Student: The site on this target, bacterial aspartyl/glutamyl-tRNA amidotransferase subunit B, has a glutamate wedged in sequence between two lysines. The binder is an antibody Fv.
The target sequence: MKQITDSGAIESLVDEVLAANAANVAEFKAGKEKAFNALVGQVMKAAKGKANPQQVNDLLRKKLTD
The starting design: VH: EVQLVESGGGLVQPKGSLKLSCAASGFTFSKYYMNWVRQAPGKGLEWVARIRVKSLDYATYYADSVKDRFTISRDDSQSMLYLQMNNLKTEDTAMYYCVRIHQGTPGGIYTIYLDYWGQGTLVTVSA VL: DIQMTQSTSSLSASLGDRVTISCRASQDDGLGVNWYQQKPDGTVKVLIYYADYLASGVPSRFSGSGSGTDYSLTISNLEQEDIATYFCQQGDDVPVTFGGGTKLEIK

A model of the two together, with the target as the first chain:
Amino acid sequence: MKQITDSGAIESLVDEVLAANAANVAEFKAGKEKAFNALVGQVMKAAKGKANPQQVNDLLRKKLTD
Amino acid sequence: EVQLVESGGGLVQPKGSLKLSCAASGFTFSKYYMNWVRQAPGKGLEWVARIRVKSLDYATYYADSVKDRFTISRDDSQSMLYLQMNNLKTEDTAMYYCVRIHQGTPGGIYTIYLDYWGQGTLVTVSA
Amino acid sequence: DIQMTQSTSSLSASLGDRVTISCRASQDDGLGVNWYQQKPDGTVKVLIYYADYLASGVPSRFSGSGSGTDYSLTISNLEQEDIATYFCQQGDDVPVTFGGGTKLEIK
């Protein structure tokens, strides 16, 4: 079973998770930095553990802070 | 080389106002959250305020002890952080530090820490 | 809000000693604890983040450990430049809170 290495595929999972987890996004925007780790967990769950956690963190941070 | 240089401290009477500045250099200022942290003489460190970045609407957060009296702000074009202090009290006497926040992902876990601190500027509130 | 407690406010040790400074959080936020060093001249720098990661440029004689609510900073082979006050800090949420500090002196 191949690990997901396509950055576009991981970015799509990130976009889906952000759209589906508005409460965690709202908590993060309200100053709860730990809500970010909940979003990472949801992306890793959607990827069935086959995504690189550092890559997921980097993409989520970019999407939420850039 | 990252540098944070505070200024604007001084002697002020109770109920007075003072505006602190912090000049940042050596990094892309607009990408970083910033804090003010203070230390009363002989005491420990106390967080005062945080400001986020433009993509998070420059959201601000304050310690309860200063809420509604202090305002943190930033000017990304000049790489400046500010602290407007109003209705000052004797308990606001402290060294005020400008502090950069680093965001890291150790072991895939997002965390933040206060990675660069200025030298501080002293505020004395005395009758 | 998370309260951070450093039960030892000051500590004396000899050059070359191993020293351990303790910190307790009032609740576990899952994100560990950061440690800071404040030199006598007032300069502050980060030593450890997320319980046990060494910050860039920090000597390897510094280490962190702990999980949940109990954390410690260890300095092995104590040197003269380690005279400082050490603060722990909860790692992620506002309001940001620090422990009361532990002043380390060389006897």
What surrounds that glutamate?

Tutor: That is E33, which meets heavy Y33, R52, Y110 and I112, and light D92 and D93. Binder residues carry "heavy" or "light" and are numbered sequentially along each chain; the others are the target's. Every structure and outcome here comes from computer prediction, not measurement.

Student: With the start as the reference, would heavy Y33L/G108R be preferred?

Tutor: No, the reference is predicted to bind better. Heavy Y33 hydrogen-bonds to E33, and the backbone of heavy G108 to N57. The variant has no reliable placement, and either change could be responsible.

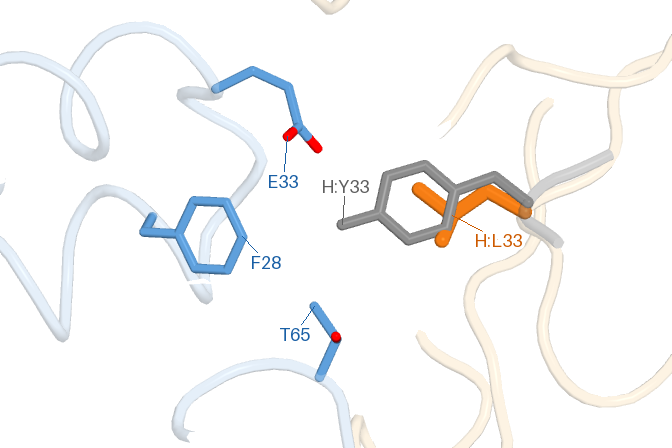
Heavy Y33L overlaid on the reference pose near F28, E33 and T65, with the old side chain gray, the new orange and the target blue. Throughout, dashed lines are the polar contacts of just the one model drawn; only those that persist from model to model count as bonds in the text.

Student: Should heavy S55Y go into affinity maturation?

Tutor: It is optional; predicted binding seems unaffected. Serine hydrogen-bonds to the T65 backbone, while tyrosine rests against L64 and T65, perhaps an even trade.

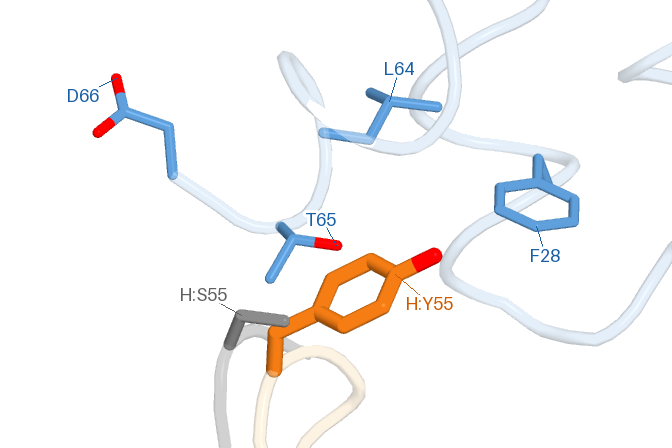
Heavy S55Y beside L64, T65 and D66.

Student: Hypothetically, would heavy Y33F make binding worse or better?

Tutor: Neither, in the model. Removing the hydroxyl costs the hydrogen bond to E33, but heavy R50 gains a salt bridge there, which may compensate.

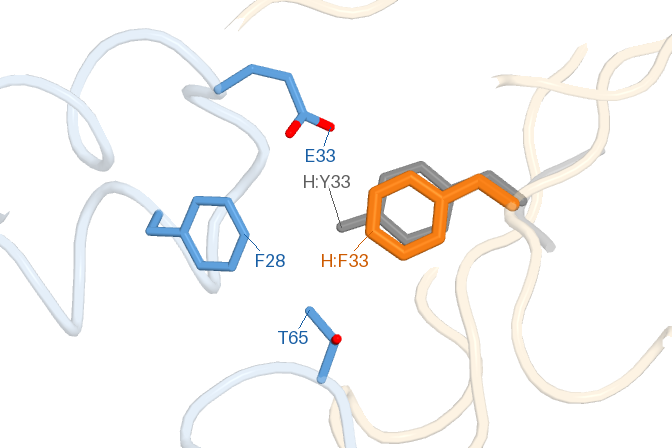
Heavy Y33F near F28, E33 and T65.

Student: How would binding shift with heavy Y110F/light D93S?

Tutor: It is predicted to weaken, with no dependable pose. Heavy Y110 hydrogen-bonds to E33, which phenylalanine's side chain cannot do, but light D93 also bonds to that residue's backbone, so the cause is ambiguous.

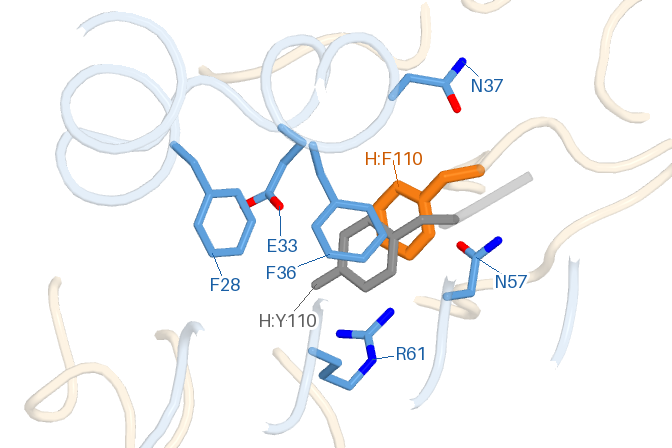
Heavy Y110F near E33, F36 and N37.

Student: Is heavy R50Y/Y110F likely to be harmful?

Tutor: Yes, the model suggests so, and again cannot settle on a pose. Heavy R50 only grazes E33 in the reference. Suspicion falls on the missing hydroxyl at heavy 110, though that change never appears alone.

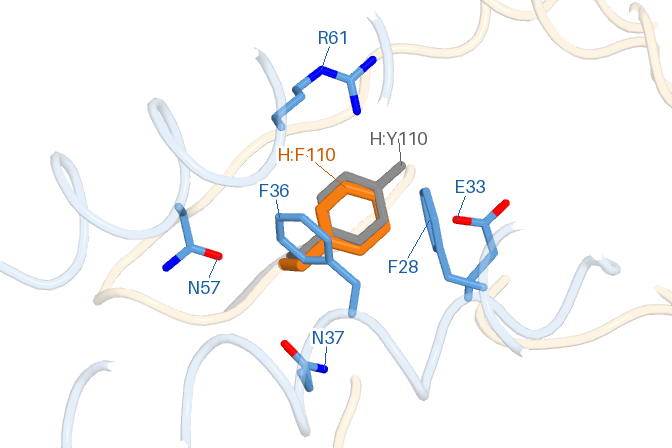
Heavy Y110F with F28, E33 and F36.

Student: What does heavy K31Y/Y33H do to the strength of the complex?

Tutor: It weakens the modelled complex and leaves its arrangement uncertain. Tyrosine cannot reproduce heavy K31's salt bridge to D66, and histidine may not reach E33 as heavy Y33 does.

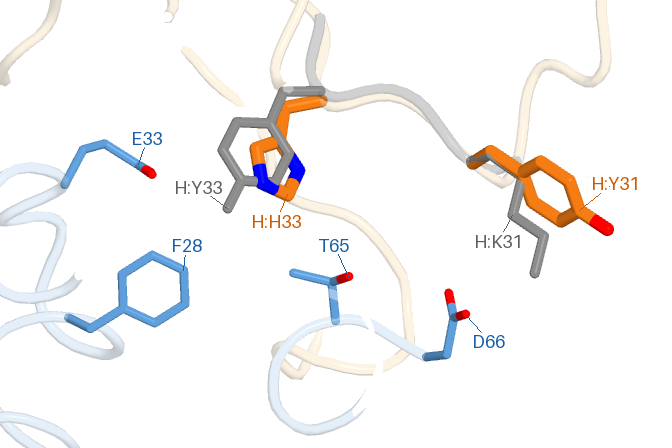
Heavy K31Y/Y33H overlaid on the reference pose near E33 and D66.

Student: Would heavy R52Y/light D92G be preferred over the reference?

Tutor: No, the prediction favors the reference and finds no convincing fit for the variant. Heavy R52 salt-bridges E33 and hydrogen-bonds to the F28 and K29 backbones, a hard set for tyrosine to replace. Light glycine also removes a side chain lying against E33.

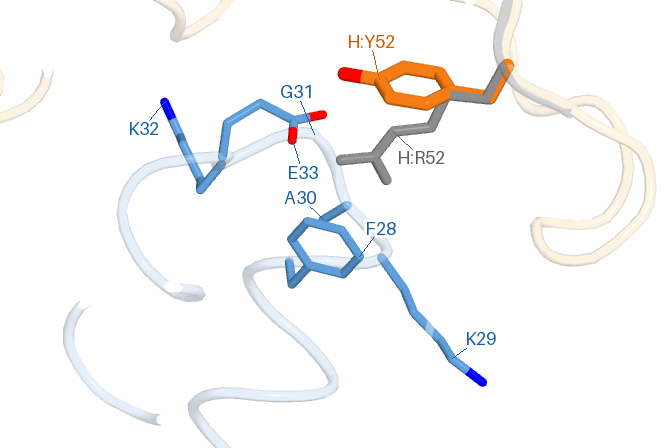
Heavy R52Y overlaid on the reference pose near F28, K29 and E33.

Student: Should heavy Y110H/I112L go into maturation?

Tutor: Yes, it boosts predicted binding greatly and becomes the reference. Histidine keeps the tyrosine's contacts with F36 and N37 and its hydrogen bond to E33, and adds one to R61. Leucine sits against E33 as isoleucine did. Heavy T105 also gains a bond to R61, while heavy Y61 loses its bonds to K29 and G31. Histidine's ability to both donate and accept may suit a spot between opposite charges, but the two changes share the credit.

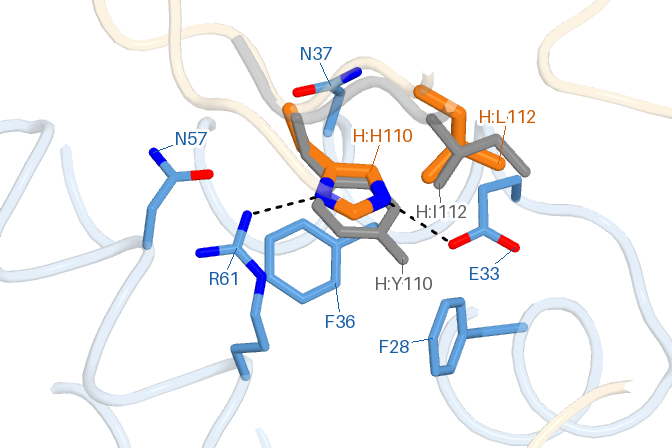
Heavy Y110H/I112L among E33, F36, N37 and R61.

Student: Would heavy Y33D/T105I make binding worse or better?

Tutor: Far worse by prediction, with no trustworthy pose. Aspartate brings negative charge toward E33, and isoleucine lacks the hydroxyl of heavy T105, which now hydrogen-bonds to Q54 and R61. Either could hurt.

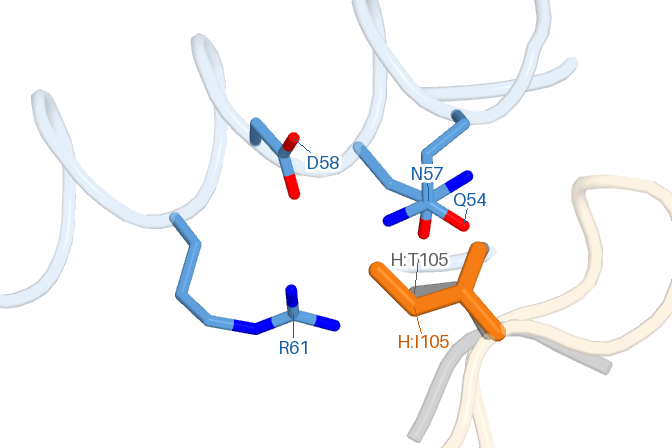
Heavy T105I overlaid on the reference pose near Q54, N57 and R61.

Student: How would binding shift with heavy G108T?

Tutor: It is expected to weaken sharply. Threonine touches P53, but the backbone bond to N57 disappears, as do the bonds from heavy T105 to R61 and light D29 to K34. The loop probably needs glycine's small size or flexibility.

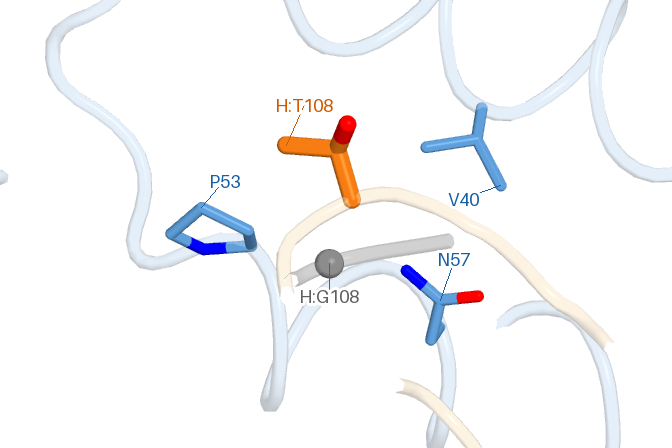
Heavy G108T near V40, P53 and N57.

Student: Is heavy R52L likely to be harmful?

Tutor: Yes, severely, according to the model, which cannot place it with any certainty. Leucine can supply neither the salt bridge to E33 nor the bonds to F28 and K29. As a lone change, it shows how much depends on this arginine.

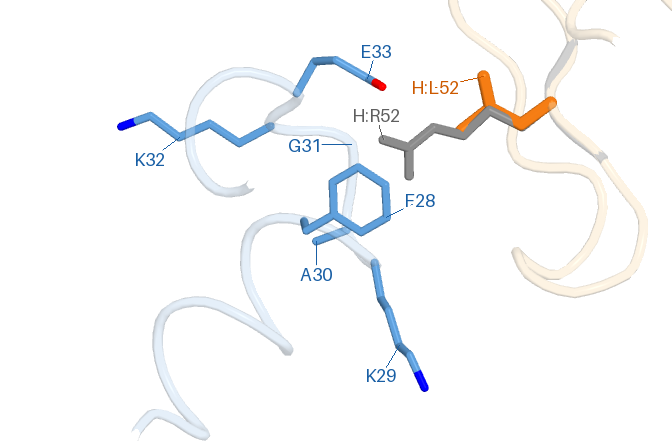
Heavy R52L overlaid on the reference pose near F28, K29 and E33.

Student: What does heavy T105Y/light D93S do to the complex?

Tutor: It weakens it greatly in the prediction. Tyrosine still lies against Q54 and N57 but loses threonine's hydrogen bonds to Q54 and R61. Light serine keeps contact with K32 but loses aspartate's bonds to the E33 and K34 backbones. Both chains give up polar contacts, so neither alone can be blamed.

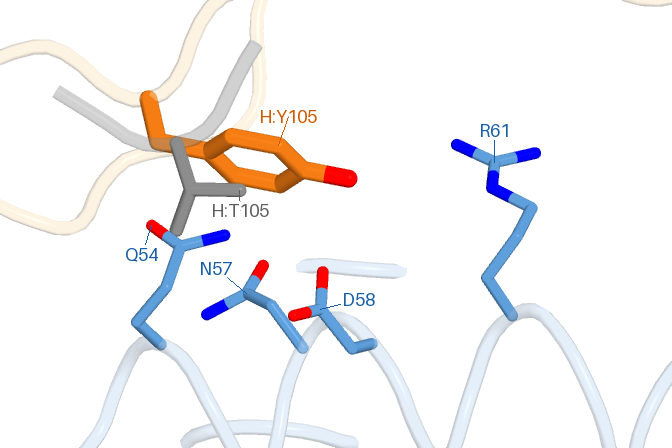
Heavy T105Y near Q54, N57 and R61.

Student: Would heavy Y33E be preferred over the reference?

Tutor: No, the reference is predicted to bind far better, and the variant's position is unresolved. An acid replaces the ring that meets the target's E33, so repulsion is plausible. Since phenylalanine was tolerated earlier, the lost hydroxyl alone is an unlikely explanation.

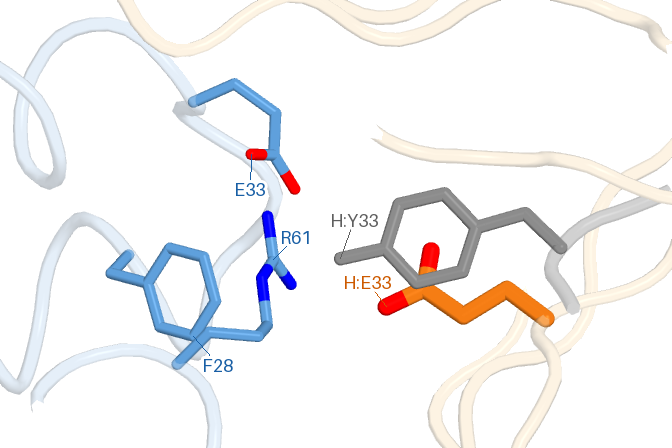
Heavy Y33E near the target's F28, E33 and R61.

Student: Should heavy S55A/light D92L go into maturation?

Tutor: Yes, it improves predicted binding and becomes the reference. Alanine gives up the hydrogen bond to T65 but nestles against T65 and D66. Light D92 by now only brushes E33, whereas leucine contacts both E33 and K34. Removing an acid near E33 may help, though neither change is isolated.

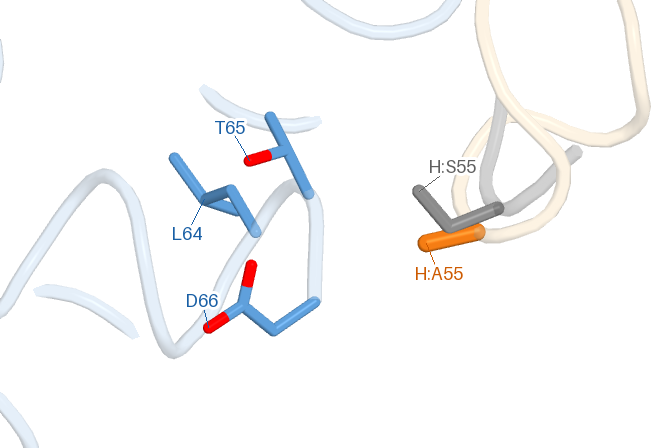
Heavy S55A beside L64, T65 and D66.

Student: Would heavy V53L/G108T make binding worse or better?

Tutor: Much worse, as computed. Leucine meets T65 just as valine does. Threonine again trades the N57 bond for contact with P53, and heavy T105 and H110 both lose their bonds to R61. Given its earlier result alone, heavy G108T is the likelier cause.

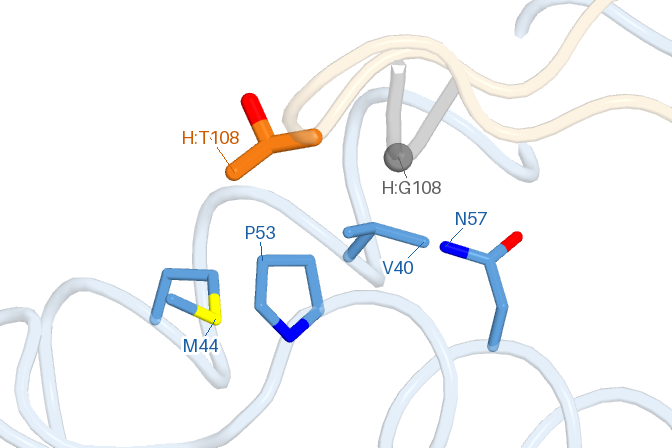
Heavy G108T near V40, M44, P53 and N57.

Student: How would binding shift with heavy Q103K?

Tutor: It is predicted to strengthen, making this the reference. Glutamine hydrogen-bonds to R61, while lysine only lies against it and brings a like charge. These contacts do not explain the gain.

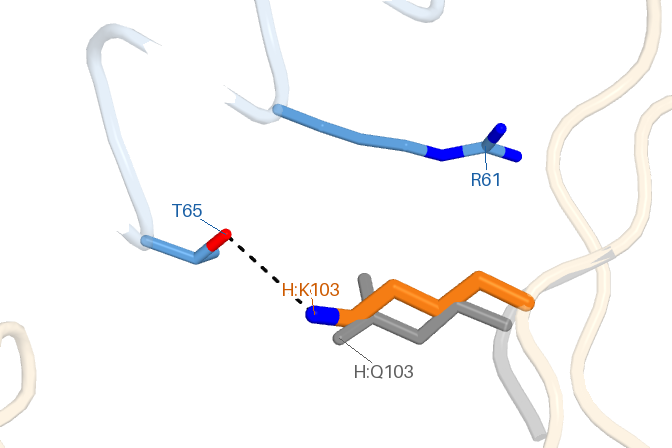
Heavy Q103K near R61 and T65.

Student: Is heavy H102N/light L31D likely to be harmful?

Tutor: No, it is predicted to be neutral, so the reference stays. Neither residue at heavy 102 makes lasting contact. Light 31 loses most of its contact with K34, but light D29 gains a salt bridge to that lysine, possibly offsetting the loss.

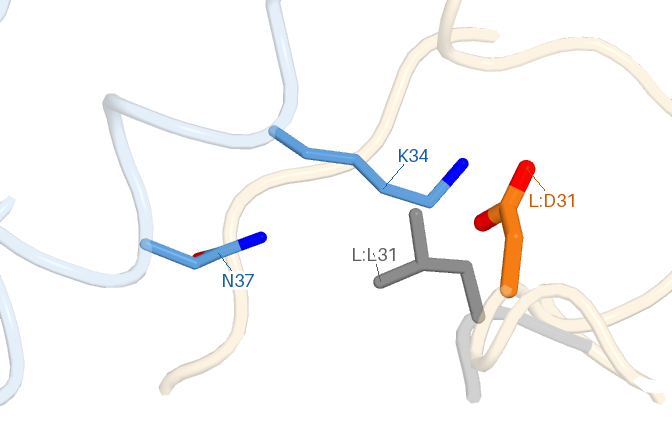
Light L31D near K34 and N37.

Student: Which design comes out best?

Tutor: The one carrying heavy S55A/Q103K/Y110H/I112L and light D92L. It is predicted to bind far better than the start, with a confidently modelled interface.
Its sequence: VH: EVQLVESGGGLVQPKGSLKLSCAASGFTFSKYYMNWVRQAPGKGLEWVARIRVKALDYATYYADSVKDRFTISRDDSQSMLYLQMNNLKTEDTAMYYCVRIHKGTPGGIHTLYLDYWGQGTLVTVSA VL: DIQMTQSTSSLSASLGDRVTISCRASQDDGLGVNWYQQKPDGTVKVLIYYADYLASGVPSRFSGSGSGTDYSLTISNLEQEDIATYFCQQGLDVPVTFGGGTKLEIK

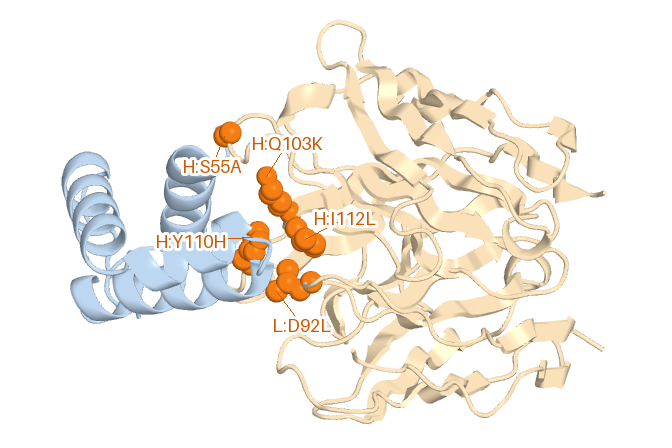
The final complex, with the target pale blue, the binder pale orange and the side chains that differ from the start as orange spheres.

Student: So what does this target want from a binder?

Tutor: Around E33, the predictions favor arginine at heavy 52, tyrosine or phenylalanine at heavy 33, and histidine at heavy 110, which also reaches R61. Along the helix bearing Q54, N57 and R61, they favor glycine at heavy 108, a small hydrogen-bonding threonine at heavy 105, and lysine at heavy 103. The best design also has leucines at heavy 112 and light 92 against E33, alanine at heavy 55 against T65, and aspartate at light 93 bonding to the target's backbone. Apart from heavy 33, 52, 103 and 108, these preferences rest on paired changes.

The predictions argue against an acid at heavy 33, replacing heavy R52, or putting threonine at heavy 108. More tentatively, they discourage bulk at heavy 105 and a ring that cannot hydrogen-bond at heavy 110.